# Nanobody design against PemK

The target is the growth inhibitor PemK from an unclassified Devosia.

Target sequence: MKRGDIVTTAMQGDYGKPRPALIVQSDTFGETDSVMLLLITSTLERASLLRVDMAPSAANGLRKPSQVQIDRLMTTRRERIGPVVGTAGEQVMTEIDRQLLSFLSLEL

Starting nanobody, numbered sequentially along the chain: QVQLVETGGGLVQAGGSLRLSCAASGSTFSTYNMGWFRQAPGKEREFVATITSSGDVTYYADSVKGRFTISRDNGKNMVYLQMHSLKPEDTAIYYCAAYRADDGDFGTDADYWGQGTQVTVSS

Predicted starting complex, target first:
Amino acid sequence: MKRGDIVTTAMQGDYGKPRPALIVQSDTFGETDSVMLLLITSTLERASLLRVDMAPSAANGLRKPSQVQIDRLMTTRRERIGPVVGTAGEQVMTEIDRQLLSFLSLEL
Amino acid sequence: QVQLVETGGGLVQAGGSLRLSCAASGSTFSTYNMGWFRQAPGKEREFVATITSSGDVTYYADSVKGRFTISRDNGKNMVYLQMHSLKPEDTAIYYCAAYRADDGDFGTDADYWGQGTQVTVSS
Repeated sequence: MKRGDIVTTAMQGDYGKPRPALIVQSDTFGETDSVMLLLITSTLERASLLRVDMAPSAANGLRKPSQVQIDRLMTTRRERIGPVVGTAGEQVMTEIDRQLLSFLSLEL
Repeated sequence: QVQLVETGGGLVQAGGSLRLSCAASGSTFSTYNMGWFRQAPGKEREFVATITSSGDVTYYADSVKGRFTISRDNGKNMVYLQMHSLKPEDTAIYYCAAYRADDGDFGTDADYWGQGTQVTVSS
């Protein structure tokens, strides 16, 4: 799995369903026991600095209109991460980078 | 349980306009997010537009932004897709869909689908 992959995760969700997440951990740290990711939801909110829109597509593996939640940055053990179902793509990852920098106050 | 019926499809010349309607029946229409999807022959169904149950949030596929507008009237149990500047590549069967948002809905299709309405855009 790589940064930008969309995965299923065995986190608590409605009725125990797998929930989608976006891998945001740098590929240079591939040996950690846990992986850092952002949660994805189909509970849509107005455009904000906390949400990045993702239309469902074959490339990303999503089935419903969804948003990446910038404020739901989490770690999950690798054993809880299911298969890679798609990728967010370069344009989405560029926006993720921009919004994470802002959210975490990381300006250079 | 929701039943969805699309109307308003037809043949139109490139550059033209159409308005699709989706009539919903059922007691809980106002609690569903609504969407439009389309499927051209030999292709997979693709996302077009969505609107939340309250109508506060809309979202569009890149290929239709600026040309299509989704709206809803919860008093009439209706969803609309106003299409402008139509192109031959917009030719497809258009489906209305209803779904609930949840955190665990990965891989789940919409809860209800209409039967679809044909839109054909001639050059």

All structures and binding effects here are computed, with none measured in the laboratory.

## The CDR3 loop

Predicted binding by the R100H+D102Y candidate trails that of the starting design. In the original CDR3, the R100 backbone hydrogen-bonds to target K64. Binder D102 forms a salt bridge with target K17 and a backbone hydrogen bond to S42, though it also lies against the like-charged D14. The candidate cannot be placed reliably on the target, so its new contacts are unknown, and the starting sequence remains the working design.

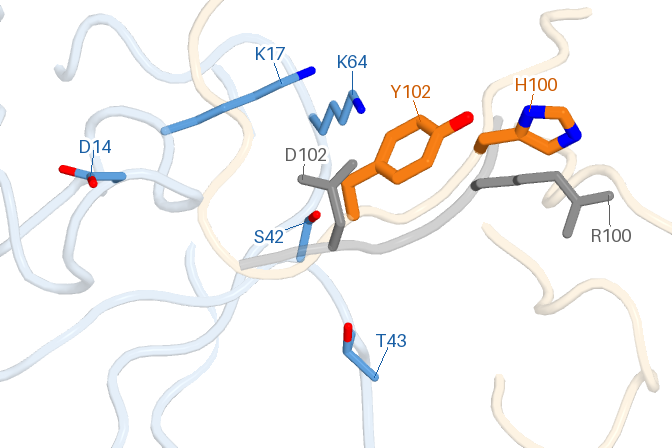
R100H+D102Y near target K17, S42 and K64, with old side chains in gray, new ones in orange and target residues in blue. In every panel, a dashed line is a polar contact in that particular model; some don't hold up in repeat predictions, and the text doesn't count them.

For Y99L+D103I, the predicted strength of binding shrinks sharply. Binder Y99 rests against target K64 and P65, while D103 makes a salt bridge with target R19 and a hydrogen bond to T41. No dependable binding mode emerges for the candidate. Leucine offers less flat surface than tyrosine, and isoleucine cannot make aspartate's polar bonds, so either mutation could be responsible.

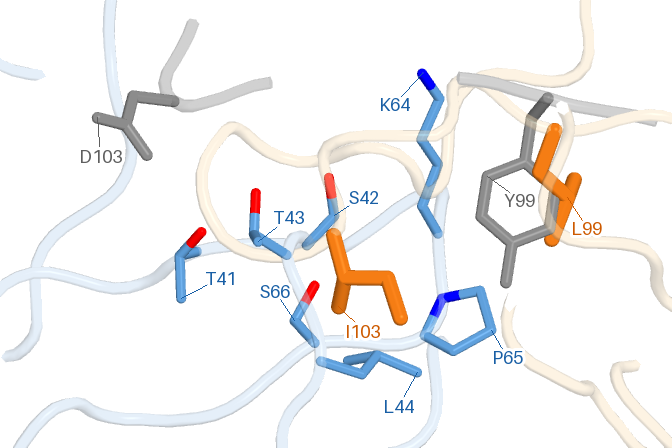
Y99L+D103I laid onto the earlier design's pose, near target T41, K64 and P65.

With D102H+D105S, the binder underperforms the working design in the predictions. The mutations remove CDR3 carboxylates that pair with target lysines, D102 with K17 and D105 with K64. Weaker charge complementarity is a plausible cause, but the new complex is too uncertain to show what histidine and serine do instead.

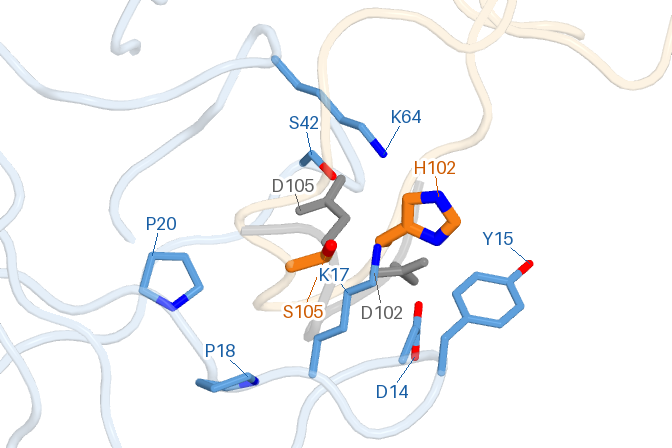
D102H+D105S with target D14, K17, S42 and K64.

## CDR1, CDR2 and the flanks of CDR3

The N33D+V57I candidate is classed as reducing predicted affinity. Binder N33, in CDR1, only grazes target S42, whereas V57, in CDR2, sits against the target loop at L44, E45 and R46. One mutation adds a charge and the other a methylene group. Without a trustworthy pose, their effects cannot be separated.

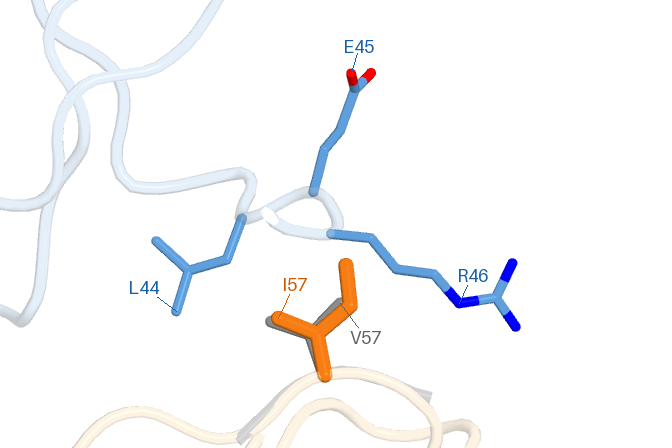
V57I laid onto the earlier design's pose, beside target L44, E45 and R46.

Introducing T31S+G107N raises predicted binding, and this candidate becomes the working design. Binder position 31, in CDR1, has no lasting target contact with either side chain. In CDR3, G107 brushes target R63, and asparagine extends that light contact to G61. Replacing glycine may steady the loop, but such faint contacts do not explain the gain or show which mutation supplies it.

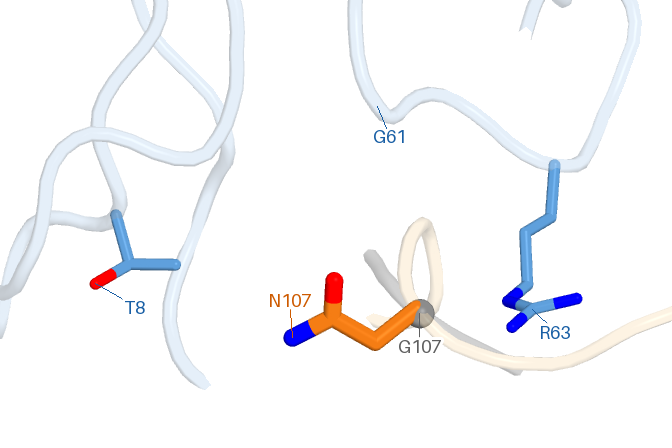
G107N with target T8, G61 and R63.

Modelled binding by the T50S candidate falls far behind that of the working design. Binder T50, in CDR2, lies against target P65, and with serine there the complex no longer settles into a credible arrangement. Serine keeps the hydroxyl and lacks only a methyl group, which suggests that this small nonpolar contact with the proline ring, or threonine's support of the strand, matters a great deal.

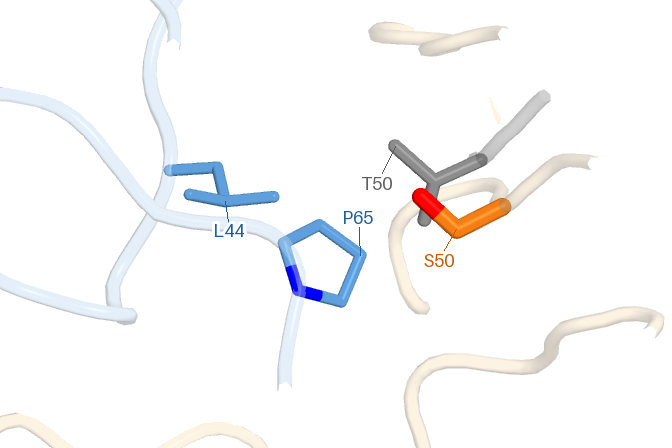
T50S beside target L44 and P65.

For T52L+Y99N, expected binding strength drops steeply. Binder T52, in CDR2, contacts target L44, and Y99 covers target K64 and P65. The new contacts cannot be determined. Leucine might crowd its site, but this is also the second candidate to lose the Y99 ring and fare very poorly, hinting that the ring is important.

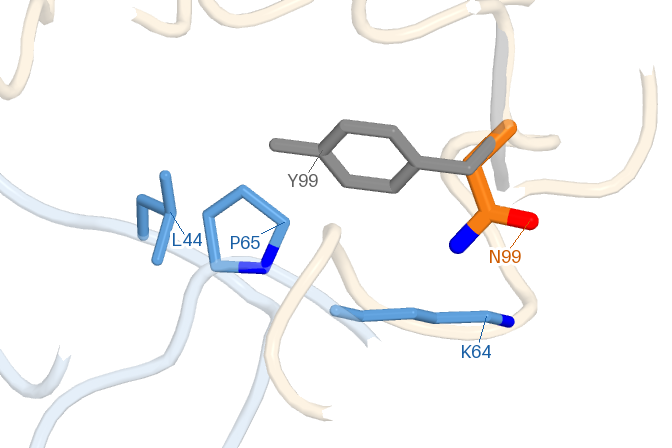
Y99N laid onto the earlier design's pose, near target L44, K64 and P65.

With V57H+F106M, the binder is predicted to do worse than the working design. Binder H57 keeps valine's contacts with target E45 and R46 and adds hydrogen bonds to D53 and the A47 backbone, but leaves L44. In CDR3, M106 still meets target T8, P20 and L62, yet loses the backbone hydrogen bond that F106 makes with target R63.

Nearby, binder D56 gains contact with target R46, while binder Y59 loses its hold on target L44, P65 and the M54 backbone. The added polar bonds apparently do not offset what is given up, though neither mutation can be blamed alone.

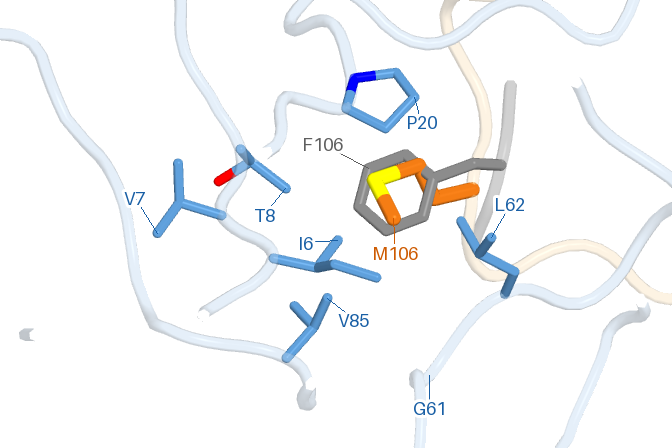
F106M among target T8, P20, L62 and V85.

## Around target S42, R63 and K64

D105T+A110S rates as affinity-enhancing in the predictions and is carried forward. Binder D105 forms a salt bridge with target K64, whereas threonine fits against target P20 and S42. Binder position 110 goes from no stable contact to a light touch on that lysine.

Target K64 finds a new salt-bridge partner in binder D111, and binder T108 comes to rest on target R63. Binder Y59 trades its contacts with target L44, P65 and the M54 backbone for a hydrogen bond to the A55 backbone. CDR3 seems to gain packing while keeping the lysine paired, an effect that belongs to both mutations together.

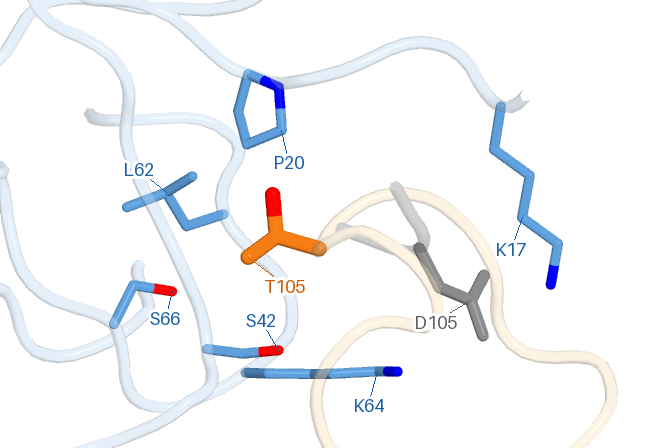
D105T with target P20, S42 and K64.

Introducing T28S+N33D leaves predicted binding essentially intact, and the working design is unchanged. Binder position 28 stays clear of the target, and D33 skims target S42 just as asparagine does. This tolerance casts some suspicion on V57I in the earlier N33D+V57I candidate, although the background has since changed.

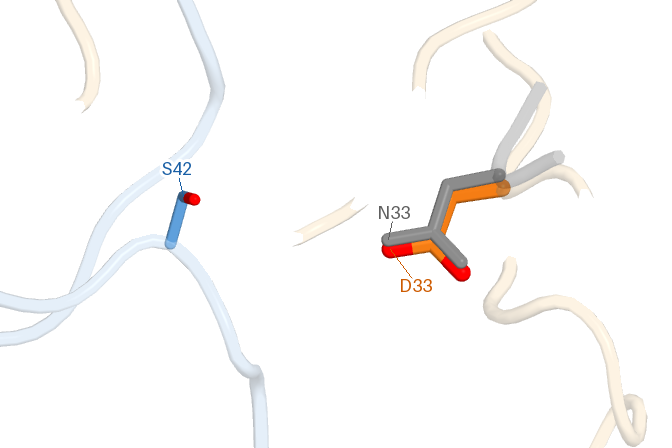
N33D next to target S42.

Computed binding by the T108K candidate resembles that of the working design, so threonine stays. Both side chains at this CDR3 position lean on target R63. Lysine brings a positive charge toward an arginine, but its flexible chain can presumably keep the contact while pointing that charge away.

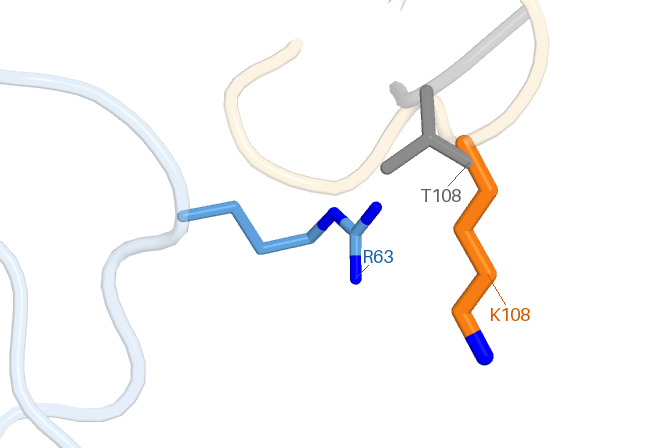
T108K beside target R63.

For N33P+T105A, predicted binding weakens greatly. Binder N33 has only a marginal contact with target S42, while T105 nestles against target P20 and S42. No convincing complex is obtained. Proline removes a backbone hydrogen-bond donor and may distort the end of CDR1, and alanine offers less surface than threonine, so both are plausible causes.

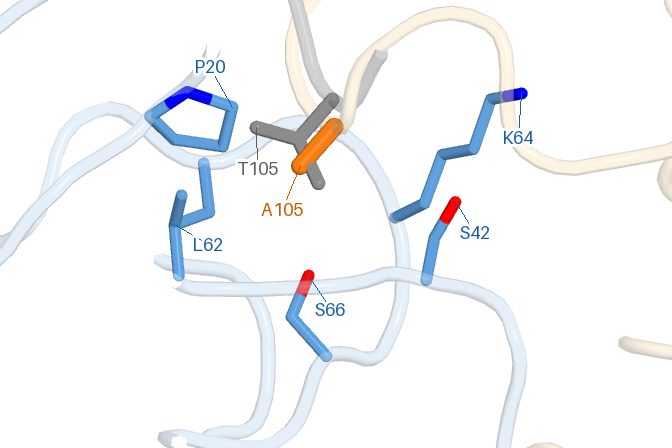
T105A with target P20, S42, L62 and K64.

## The target's T41–L44 stretch and the binder's periphery

With A101P+D102Y, the binder underperforms the working design in modelled binding. Binder A101 sits against target T43, a contact that proline fails to keep. The backbone hydrogen bond from binder D102 to target S42 also disappears, leaving tyrosine only glancing off S42 and T43. A rigid residue next to a bulky one probably shifts CDR3 away from this stretch.

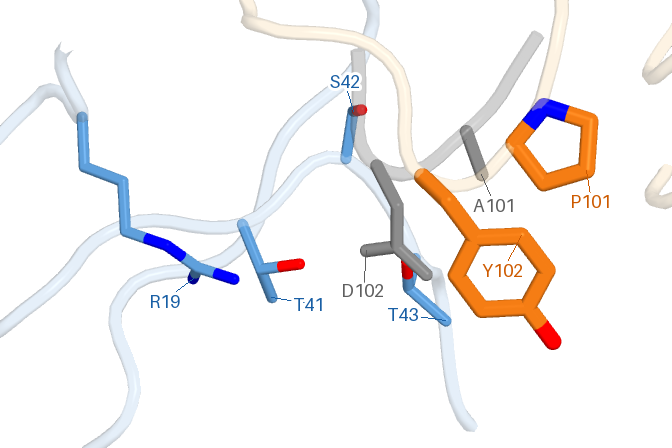
A101P+D102Y near target T41, S42 and T43.

T28S alone is predicted to be affinity-neutral and is not kept. Neither threonine nor serine at this CDR1 position engages the target. The salt bridge between binder D111 and target K64 vanishes without evident cost, suggesting that it is dispensable in this background.

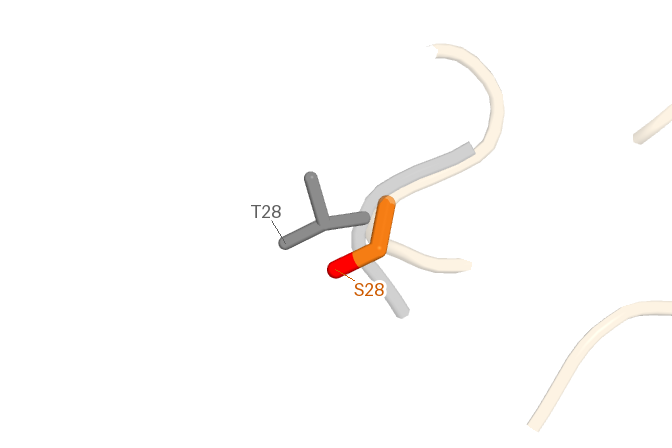
T28S, with no target residue close enough to be drawn.

Introducing T52A+S110G leaves expected binding about where it was, and neither mutation is adopted. Alanine retains only a trace of the contact between binder T52 and target L44, and glycine loses the light touch of binder S110 on target K64.

Other binder residues may compensate: Y59 reaches target L44, framework F37 meets target P65, and N33 hydrogen-bonds to the target S42 backbone. Binder Y59 does, however, give up its bond to the target A55 backbone.

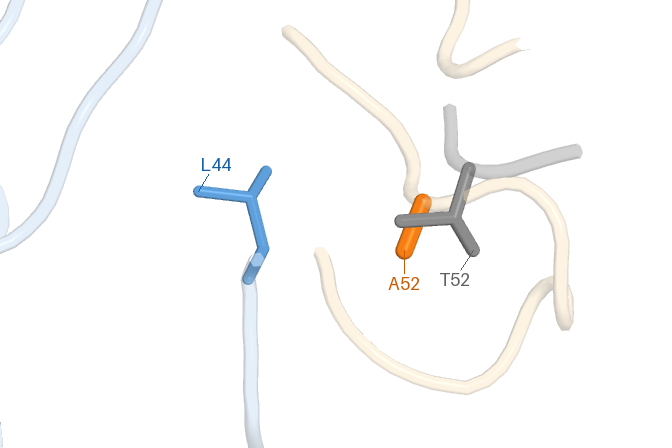
T52A beside target L44.

Predicted binding by the D102M candidate lags behind that of the working design. The backbone hydrogen bond from binder D102 to target S42 is lost, and methionine makes only passing contact with target K17. Since a side-chain change removes a backbone bond, the short, polar aspartate probably helps hold the loop in position. That reading also fits the candidates carrying tyrosine or histidine here.

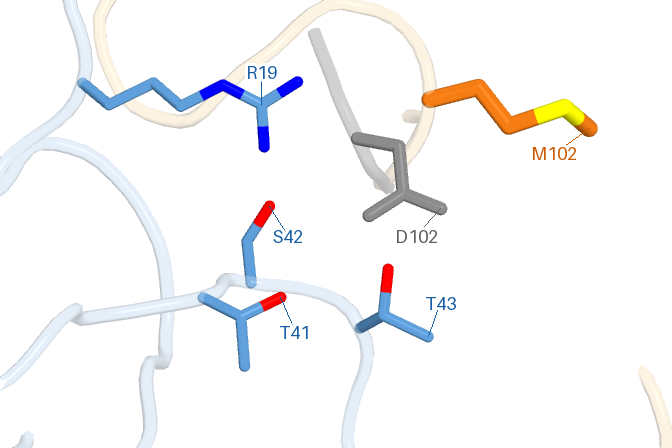
D102M near target R19, T41, S42 and T43.

## The site beside target P20

For T105W, the predicted strength of binding holds steady, and threonine is retained. Tryptophan keeps the contacts with target P20 and S42 and spreads onto I40 and T41, while binder D103 gains a backbone hydrogen bond to target K64. The site evidently has room for a large ring, but the added surface brings no net benefit.

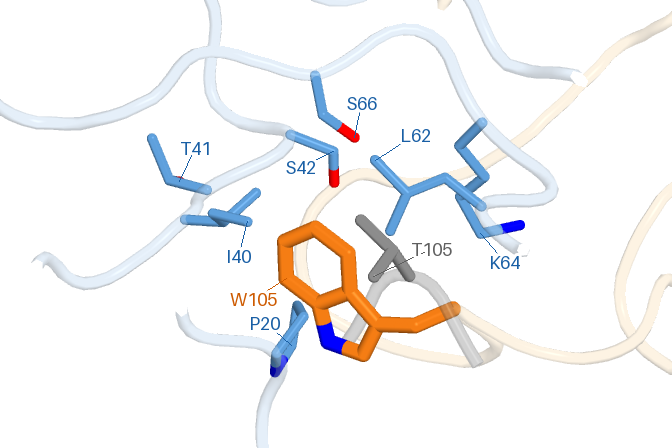
T105W among target P20, I40, T41 and S42.

With T105Y+S110A, the binder is predicted to perform far below the working design. Binder residue 105 leaves target P20 and S42 for T8 and V85, and forms a backbone hydrogen bond with target P18. Binder A110 no longer reaches target K64.

Binder D109 gains a salt bridge with target R63, but binder T108 loses that arginine and D111 loses target K64. The loop appears to sit differently, with tyrosine on a surface that binder F106 occupies in the starting design.

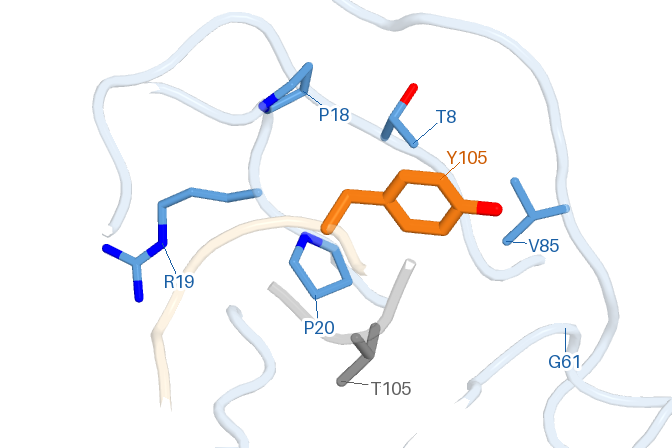
T105Y with the old binder laid onto the new pose, near target T8, P18 and V85.

T105Y alone is classed as enhancing predicted affinity and becomes the working design. Tyrosine keeps threonine's contacts with target P20 and S42, extends to L62 and K64, and hydrogen-bonds to S66 and the K64 backbone. Binder D102 also settles against target T41, bonding to it and to the S42 backbone.

A ring tipped with a hydroxyl seems to suit this partly polar site in a way that tryptophan does not. The previous candidate differs only by S110A, so tyrosine's benefit depends on position 110. Serine may help set the loop's shape, though its faint target contact does not explain so large a difference.

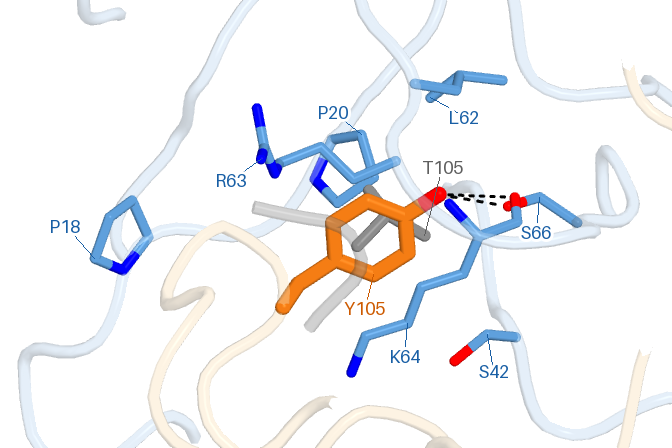
T105Y with target P20, S42, L62, K64 and S66.

## What the predictions favor against PemK

The best design overall carries T31S+D105Y+G107N+A110S relative to the start. Its predicted binding is far better, and its interface is modelled with confidence.

Final sequence: QVQLVETGGGLVQAGGSLRLSCAASGSTFSSYNMGWFRQAPGKEREFVATITSSGDVTYYADSVKGRFTISRDNGKNMVYLQMHSLKPEDTAIYYCAAYRADDGYFNTDSDYWGQGTQVTVSS

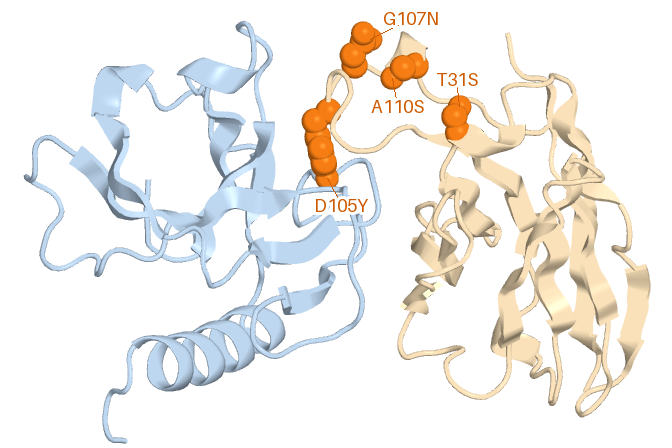
The whole final complex, with the target in pale blue, the binder in pale orange and side chains that differ from the start as orange spheres.

The predictions favor a CDR3 that combines aromatic packing with short acidic side chains. Binder Y105 fills the site formed by target P20, S42, L62 and K64 and bonds to S66, provided that serine rather than alanine occupies binder position 110. Binder F106 covers target T8, P18, R19, P20 and V85, and binder Y99 lies on target K64 and P65. Binder D102 hydrogen-bonds along target T41, S42 and T43, while binder D103 pairs with target K17. Support for Y99, D103 and F106 comes only from contacts and paired mutations.

Outside CDR3, the favored surface is compact and largely nonpolar. Binder T50 meets target P65 and V57 meets target L44, E45 and R46, while binder F47 and Y59 lie against the region around target A55. Binder positions 28 and 108 tolerate the substitutions tried, as does 33 with aspartate.

The changes to avoid, on these predictions, are trimming T50 to serine, replacing D102 with a bulkier uncharged residue, and combining Y105 with A110. Removing the Y99 ring or placing proline at binder position 33 or 101 also looks risky, although each is seen only alongside another mutation.